# Antibody replacements against a gamma-glutamylcyclotransferase AIG2-like protein

The target is a gamma-glutamylcyclotransferase AIG2-like domain-containing protein from Actinomycetes.

Target sequence: MPLLFSYGTLQDPAVQRANFGRELDGRRDRLPGYAAELLEVADPDVPPSHHPVVRHTGDDADGVDGTVFDVTEDELAVADRYEIDDHHRILVSLGSGVRAWVYVAA

Starting antibody Fv, numbered sequentially along each chain: VH: QVQLQESGPGLVKPSETLSLTCTVSGGSSIGDNGYWTWIRQSPGKGLEWIGHINGDGITYYNPSLKSRLTISIDTSKTQFSLKLSSVTAADTAIYYCVRLWPIDMTDIWGQGTMVTVSS VL: DIQMTQSPSSLSASVGDRVTITCQASQDISYLLNWYQQKPGKAPKLLIYDAKTLQTGVPSRFSGSGSGTDFTFTISSLQPEDIATYFCQHLRVKRSAFGGGTKVEIK

This is the structural model for those sequences.
């Protein structure tokens, strides 16, 4: 099963239920070498902190805490519909050593 | 066999608020799953996405309508609703309620209801 | 905002003809493009989602292709029951928009 690391709203069980029809099984993990930024969103009703993005810094001291989930390929397509406006998906190694998909700034 | 049915006035005066309700029947829970959507179709403009709401009340709106638009959900009545304020003749359309289930792209459409904005 | 430009606005073809409709997005929408069929007096019906995936029960003469900004919908052999208006749609959780539609008639 593919792994998906989230540092944003996909961690919210309500968002998971709306998009996937289930709550995902997750565990804490860390994305090394990235730093979080707050992206000014095009929707003025959403606070800036609602849409965090991560930027590669290359410094192993940097990292972003989040949750890694087991997902299906169909669930990755759902996540794409949720995230692909300001993001694209890449495959990375997490702090635990697992390989997971992450949405990063385009 | 989930079914959606739009209801509300077919005639609304200019400057007033258009108010529609979608009633969901056939065993589906409105509370937790999917996106509950409004789409309209005008004779000259084709299909226009209005917006949607999930079971927890999170909404996303078409930016062109957002300043006049409220979509609400009432899980106890298995209904969701549309209010569009300050209507003009440009808001005359057939209004559809739609349930979108994103995991397999299942969508279920109501029959549509015609709303005419006229004096 | 993402605009969908659909062409042609109308066409006439004979039974058995290959019909092609195009849709162009104003910016990259990846594969997140749907095709709908609408017959008069009816709600639209989803035929194809995510550019090329046929919905359950849709005949195989319908197909879709493309990614990024340029998408194509094809009816390989037009049938009388395919008289309808066809719409493309980009669909994301936060935004959606439809193309202007293509009316397909039998000549």
């Amino acid at each position: 099963m593919p792994l998906l690391f989230s540092y944003g709203t996909l961690q919210d069980p309500a968002v998971q239920r709306a998009n996937f029809g289930r709550e995902l099984d997750g565990r804490r993990d860390r994305l090394p070498g990235y730093a979080a930024e707050l992206l000014e969103v095009a929707d003025p009703d959403v606070p800036p902190s609602h849409h965090p993005v991560v930027r590669h810094t290359g410094d192993d001291a940097d990292g972003v805490d989040g949750t890694v989930f087991d997902v299906t390929e169909d669930e990755l397509a759902v996540a794409d519909r949720y995230e692909i406006d300001d993001h694209h998906r890449i495959l990375v190694s997490l702090g635990s050593g697992v390989r997971a998909w992450v949405y990063v700034a385009a | 066999q989930v079914q959606l049915q739009e209801s509300g006035p077919g005639l609304v005066k200019p400057s007033e608020t258009l108010s529609l309700t979608c009633t969901v029947s056939g065993g589906s829970s409105i509370g937790d799953n999917g996106y509950w959507t409004w789409i309209r179709q005008s004779p000259g403009k084709g299909l226009e996405w209005i917006g949607h709401i999930n079971g927890d009340g999170i909404t996303y709106y078409n930016p062109s309508l957002k300043s006049r638009l409220t979509i609400s959900i009432d899980t106890s009545k298995t209904q969701f609703s549309l209010k569009l304020s300050s209507v003009t003749a440009a808001d005359t359309a057939i209004y559809y309620c739609v349930r979108l289930w994103p995991i397999d792209m299942t969508d279920i459409w109501g029959q549509g209801t015609m709303v005419t904005v006229s004096s | 905002d993402i605009q969908m430009t659909q062409s042609p606005s109308s066409l006439s073809a004979s039974v058995g003809d290959r019909v092609t409709i195009t849709c162009q997005a104003s910016q990259d929408i990846s594969y997140l493009l749907n095709w709908y069929q609408q017959k008069p007096g009816k709600a639209p019906k989803l035929l194809i989602y995510d550019a090329k995936t046929l919905q359950t029960g849709v005949p195989s003469r319908f197909s879709g292709s493309g990614s990024g900004t340029d998408f194509t919908f094809t009816i390989s052999s037009l049938q009388p029951e395919d008289i309808a208006t066809y719409f493309c749609q980009h669909l994301r959780v936060k935004r959606s928009a439809f193309g202007g539609g293509t009316k397909v008639e039998i000549k």

All structures and binding outcomes here are computational predictions, and none has been measured.

## Loops around target Ala18 and Arg81

What happens with heavy D32N and Y35D together? Heavy Asp32 has no steady contact, while Tyr35 rests on target Ala18 and hydrogen-bonds to Asn19. The calculation strongly disfavors the pair, and no reliable pose emerges. Losing the aromatic ring is a plausible cause, though the replacements are not separated. The starting design remains the parent sequence, the best so far.

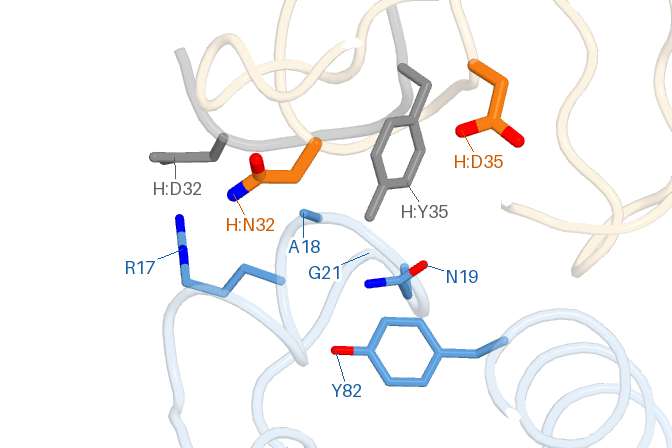
Heavy Y35D and D32N near target Arg17, Ala18 and Asn19, with old side chains gray, new ones orange and target residues blue. Throughout, dashed lines are the polar contacts of just the one model drawn; only those that persist from model to model count as bonds in the text.

What does heavy P102M do? This CDR-H3 proline lies against target Val78, and its backbone hydrogen-bonds to Arg81. The predicted effect is positive, and the replacement enters the parent sequence. Methionine keeps both contacts, while light Arg92 stops packing on target Asp85. A flexible hydrophobic side chain may fit Val78 better, but the contacts alone do not explain the gain.

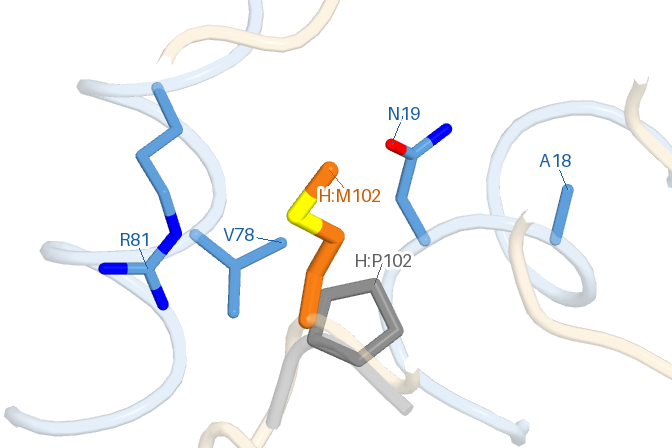
Heavy P102M beside target Asn19, Val78 and Arg81.

How do heavy Y60L, light D50Y and light R92V fare together? Heavy Tyr60 has no steady contact, while light Asp50 and Arg92 form salt bridges with target Arg81 and Asp85, respectively. The predicted effect is strongly negative, so the parent sequence stays. The variant has no dependable pose, possibly because two charge pairs are removed at once.

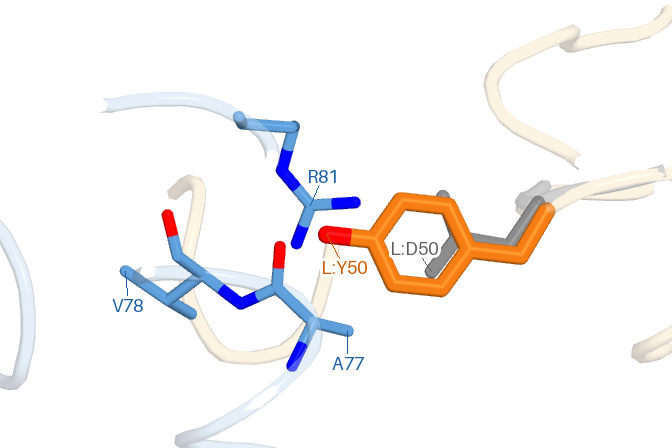
Light D50Y, overlaid on the parent's pose, near target Ala77, Val78 and Arg81.

What follows from heavy N54S? In CDR-H2, Asn54 sits against target Ala18. The calculation favors serine, which is carried forward. It only grazes Ala18, but heavy Ile58 now packs against target Ala14 and Val15. The shorter side chain probably lets the loop settle onto this hydrophobic patch.

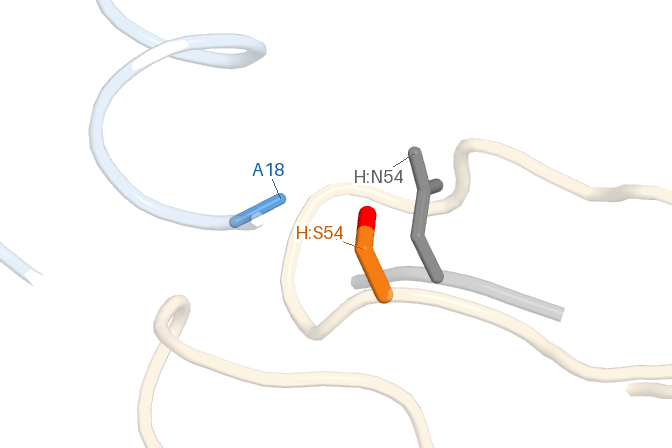
Heavy N54S beside target Ala18.

What about heavy G34S with I103L? Heavy Gly34 shares a backbone hydrogen bond with target Ala18, and Ile103 contacts target Asp74, Glu75 and Val78. The pair is disfavored by the calculation and set aside. Leucine keeps the same partners, but serine loses the bond to Ala18. The loop may need glycine's backbone freedom, although neither replacement is tested alone.

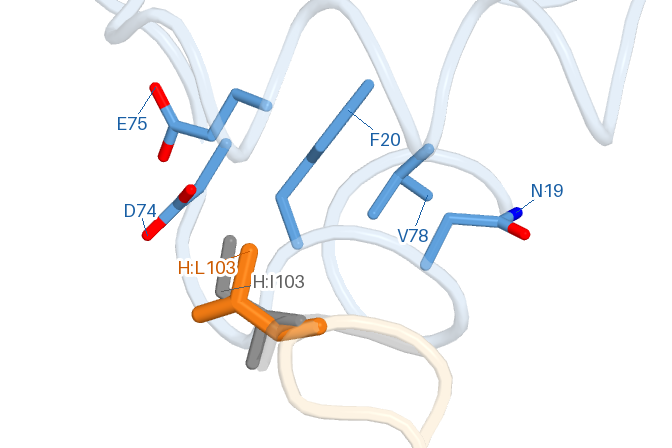
Heavy I103L near target Asp74, Glu75 and Val78.

Does light L33V make a difference? This CDR-L1 leucine has no steady contact with the target. The predicted effect is neutral, and the parent sequence stands. Valine makes no contact either, which probably explains the indifference.

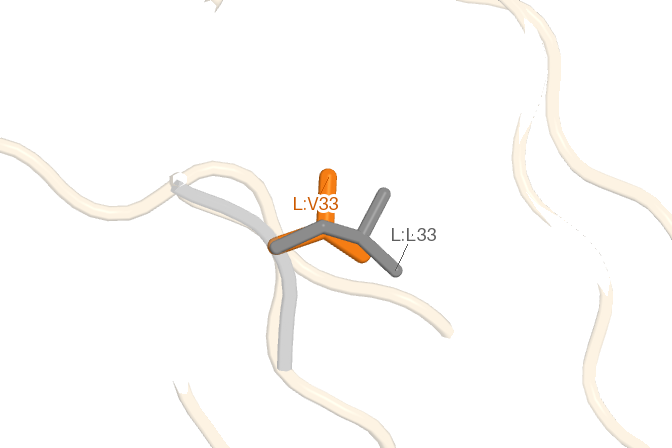
Light L33V, with no target residue close enough to draw.

How does the design respond to heavy N33D, heavy M105L and light L91F? Heavy Asn33 lies on target Gly21. Heavy Met105 packs against target Arg81, which light Leu91 only brushes. The calculation favors the trio, and all three join the parent sequence.

Light Phe91 and heavy Leu105 both pack on Arg81, while heavy Asp33 lightly touches target Arg17, Ala18 and Gly21. Heavy Met102 gains target Asn19, and heavy Ile103 leaves Asp74 and Glu75. Light Ile2 reaches target Asp85, and light Leu32 trades Ile84 for Asp80. An aromatic ring suits arginine's long chain and flat charged tip, so better packing there may help, but no single replacement can be credited.

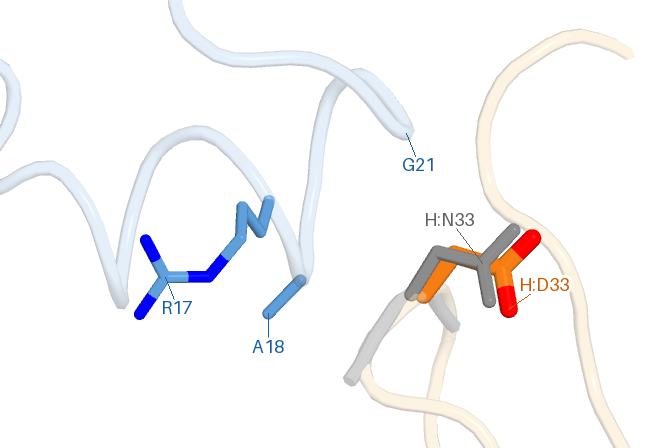
Heavy N33D near target Arg17, Ala18 and Gly21.

## The heavy chain opposite target Ala14 to Asn19

What does heavy D32M change? In the current parent sequence, Asp32 packs and forms a salt bridge with target Arg17, and its backbone bonds to Ala18. The calculation shows no clear preference, so aspartate stays. Methionine only skims those residues, while heavy Lys66 gains contact with target Pro44. The salt bridge seems to contribute little overall.

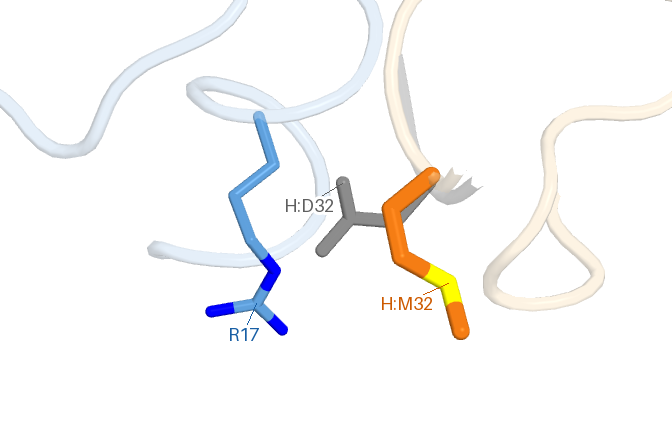
Heavy D32M beside target Arg17.

Does length matter in heavy D56E? Asp56 rests on target Ala14 and pairs with Arg17. The prediction is essentially unchanged, and the replacement is not kept. Glutamate preserves both interactions, suggesting that either acid can reach. Elsewhere, heavy Asp32 loses its backbone bond to Ala18, and light Ile2 and Arg92 each lose a contact.

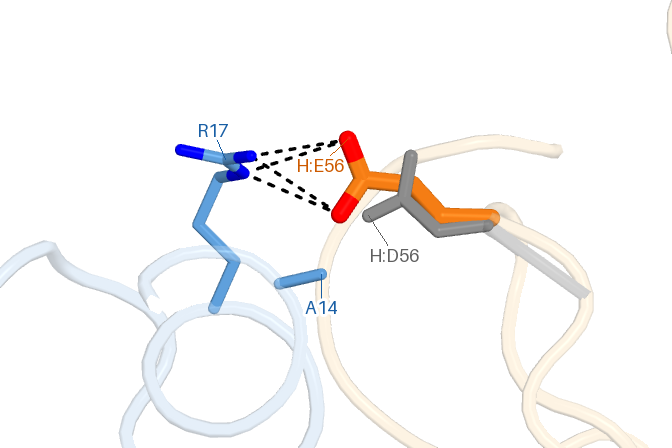
Heavy D56E beside target Ala14 and Arg17.

What if heavy Y35W accompanies D56E? Heavy Tyr35 packs on target Ala18 and Asn19 and hydrogen-bonds to the latter, while Asp56 meets Ala14 and Arg17. The predicted effect is neutral, leaving the parent sequence in place. Both new residues keep those contacts. Heavy Tyr60 gains target Tyr82, while heavy Asp32 and light Arg92 each lose a hydrogen bond. Like tyrosine, tryptophan offers a ring and a hydrogen-bond donor, which may be what this position needs.

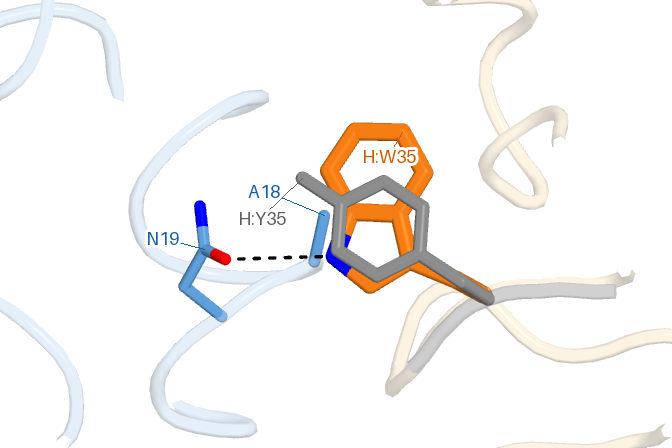
Heavy Y35W beside target Ala18 and Asn19.

What comes of reversing a charge with heavy D32K? Asp32 has its salt bridge to target Arg17 and its backbone bond to Ala18. The calculation neither favors nor disfavors lysine, and it is not adopted. It packs on Arg17 despite the like charge, and some light-chain contacts shift. Together with the methionine result, this suggests that charge matters little here.

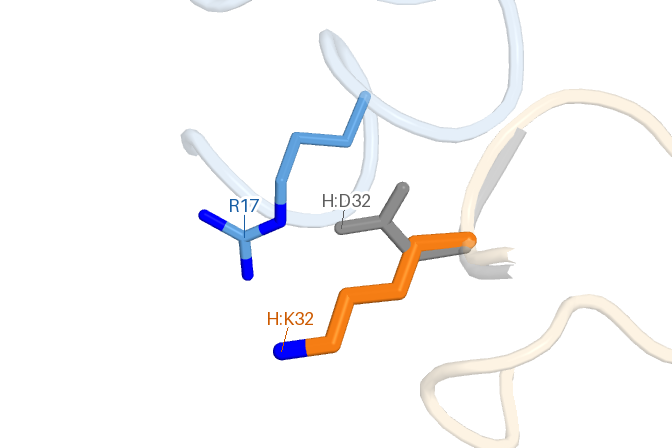
Heavy D32K beside target Arg17.

How do heavy D32K and Y35W behave in combination? The original residues together cover target Arg17, Ala18 and Asn19. The predicted effect is negligible, and the parent sequence is retained. Lysine packs on Arg17 and keeps the backbone bond to Ala18, while tryptophan preserves tyrosine's contacts. Heavy Tyr60 again bonds to target Tyr82, perhaps offsetting small light-chain losses.

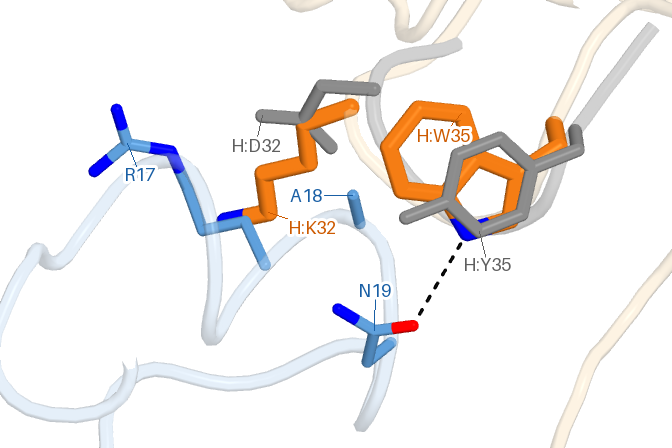
Heavy Y35W and D32K near target Arg17, Ala18 and Asn19.

## Contacts around target Asp45 and Asp80 to Asp85

What do light L32A and K94Y do together? Light Leu32 lies against target Asp80 and Arg81, and Lys94, in CDR-L3, against Tyr82. The predicted effect is positive, and both enter the parent sequence.

Light Ala32 has no steady contact, but Tyr94 packs on target Asp45, Val46, Pro47 and Ile84 and hydrogen-bonds to Asp85, including its backbone. Heavy Pro63 and light Asp1 and Arg95 also engage Asp45, the arginine through a salt bridge. Light Ile2 and Arg92 give up some contacts. Tyrosine's bridging of two target loops is the likely benefit, though it is not tested alone.

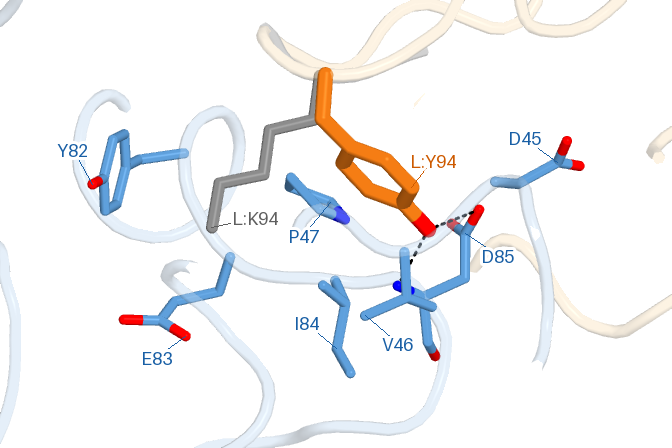
Light K94Y among target Asp45, Val46, Pro47, Ile84 and Asp85.

What is the effect of light V93K? Val93 packs on target Arg81 and Tyr82 and shares a backbone hydrogen bond with Arg81. Lysine is strongly disfavored by the calculation and is dropped. No reliable pose remains. A long side chain may not fit where the backbones approach so closely, and a positive charge beside Arg81 could add to the cost.

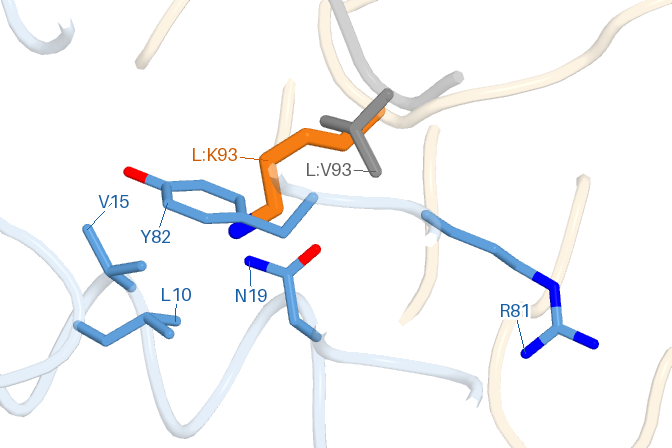
Light V93K, overlaid on the parent's pose, near target Asn19, Arg81 and Tyr82.

How do heavy S54G, light F91V and light Y94F fare? Heavy Ser54 grazes target Ala18, light Phe91 packs on Arg81, and light Tyr94 links the Asp45 loop to Asp85. The predicted effect is strongly negative, and the parent sequence holds. The complex has no trustworthy pose. Losing the ring at light 91 or the hydroxyl at light 94 could be responsible, and the glycine cannot be ruled out.

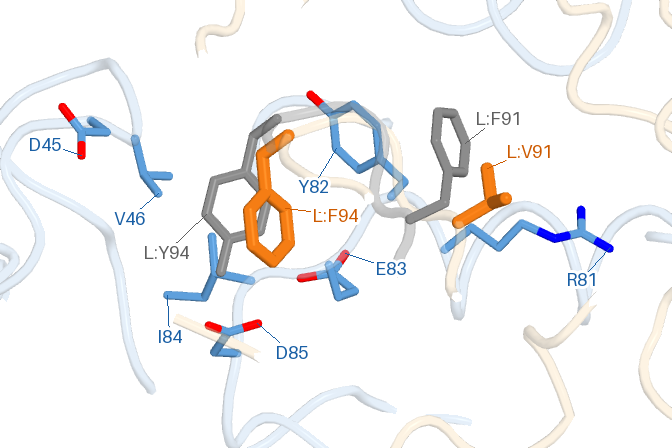
Light Y94F and F91V near target Asp45, Arg81, Ile84 and Asp85.

What results from heavy D56L, heavy I103L and light F91W? Heavy Asp56 contacts target Ala14 and Arg17, heavy Ile103 touches Val78, and light Phe91 rests on Arg81. The calculation strongly disfavors the set, so none is kept. All three still pack, but the salt bridge from heavy 56 to Arg17 disappears, and light Tyr94 loses Asp45. The missing acid, a bulkier ring or leucine's different branching could each contribute.

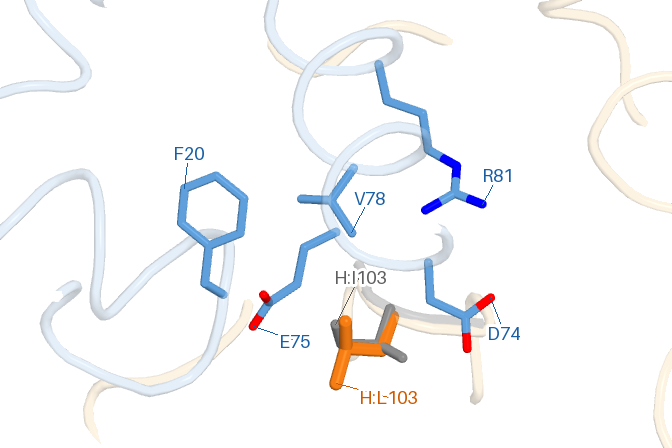
Heavy I103L near target Phe20, Val78 and Arg81.

What does a ring do in light V93Y? Val93 still lies against target Arg81 and Tyr82, with its backbone bond to Arg81. The predicted effect is strongly negative, and valine stays. As with lysine, no dependable pose is found. Since tyrosine is uncharged, limited room is the simplest explanation for both results.

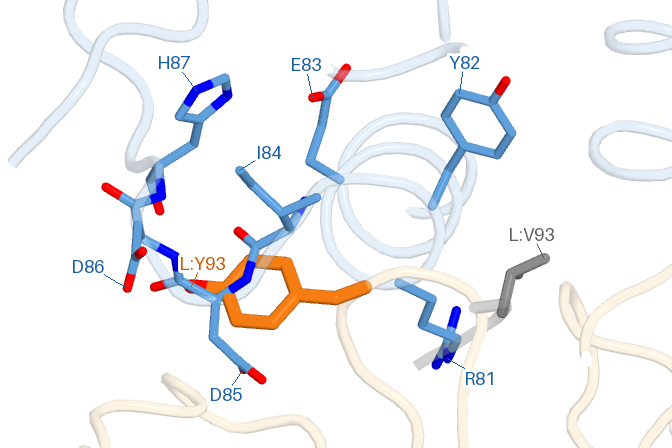
Light V93Y, overlaid on the parent's pose, near target Arg81 to His87.

What happens with light Y31D? In CDR-L1, Tyr31 packs on target Asp80 and hydrogen-bonds to it. The calculation rates the two about equally, and the parent sequence is unchanged. Aspartate makes no steady contact, so the tyrosine's interaction appears dispensable.

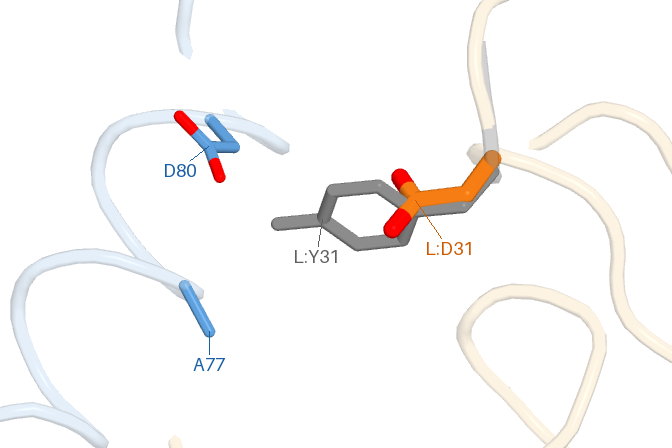
Light Y31D near target Ala77 and Asp80.

## The whole interface

The best design carries heavy N33D, N54S, P102M and M105L with light L32A, L91F and K94Y. The calculation strongly favors it over the start and models its interface with confidence.

Its sequence is: VH: QVQLQESGPGLVKPSETLSLTCTVSGGSSIGDDGYWTWIRQSPGKGLEWIGHISGDGITYYNPSLKSRLTISIDTSKTQFSLKLSSVTAADTAIYYCVRLWMIDLTDIWGQGTMVTVSS VL: DIQMTQSPSSLSASVGDRVTITCQASQDISYALNWYQQKPGKAPKLLIYDAKTLQTGVPSRFSGSGSGTDFTFTISSLQPEDIATYFCQHFRVYRSAFGGGTKVEIK

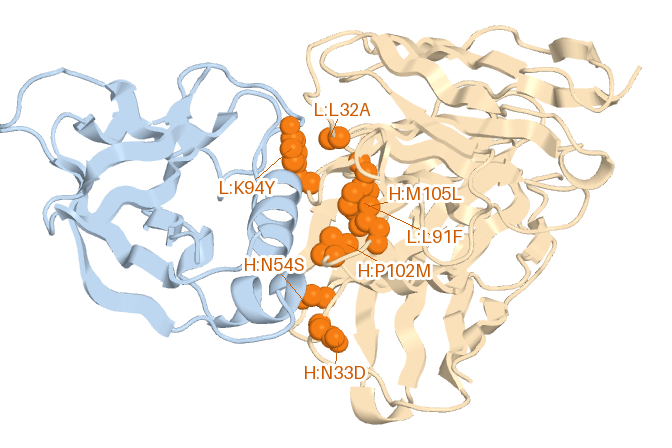
The final complex, with the target pale blue, the antibody pale orange and side chains that differ from the start as orange spheres.

Around target Val78 and Arg81, the predictions favor hydrophobic packing from heavy Met102, Ile103 and Leu105 and light Phe91, with an acid at light 50. Light 93 appears to need a compact residue such as valine. At light 94 they favor tyrosine, reaching both the target's Asp45 loop and Asp85, with light Arg92 and Arg95 supplying positive charge.

Along target Ala14 to Asn19, the favored pattern is glycine at heavy 34, tyrosine or tryptophan at 35, serine at 54 and either acid at 56, with Ile58 packing alongside. Heavy 32 and light 31 and 33 tolerate the replacements tried.

The clearest thing to avoid is a large side chain at light 93. The predictions also argue against removing the rings at heavy 35 and light 91, the hydroxyl at light 94, or the charges at heavy 56 and light 50 and 92, though each of those warnings rests on combined replacements.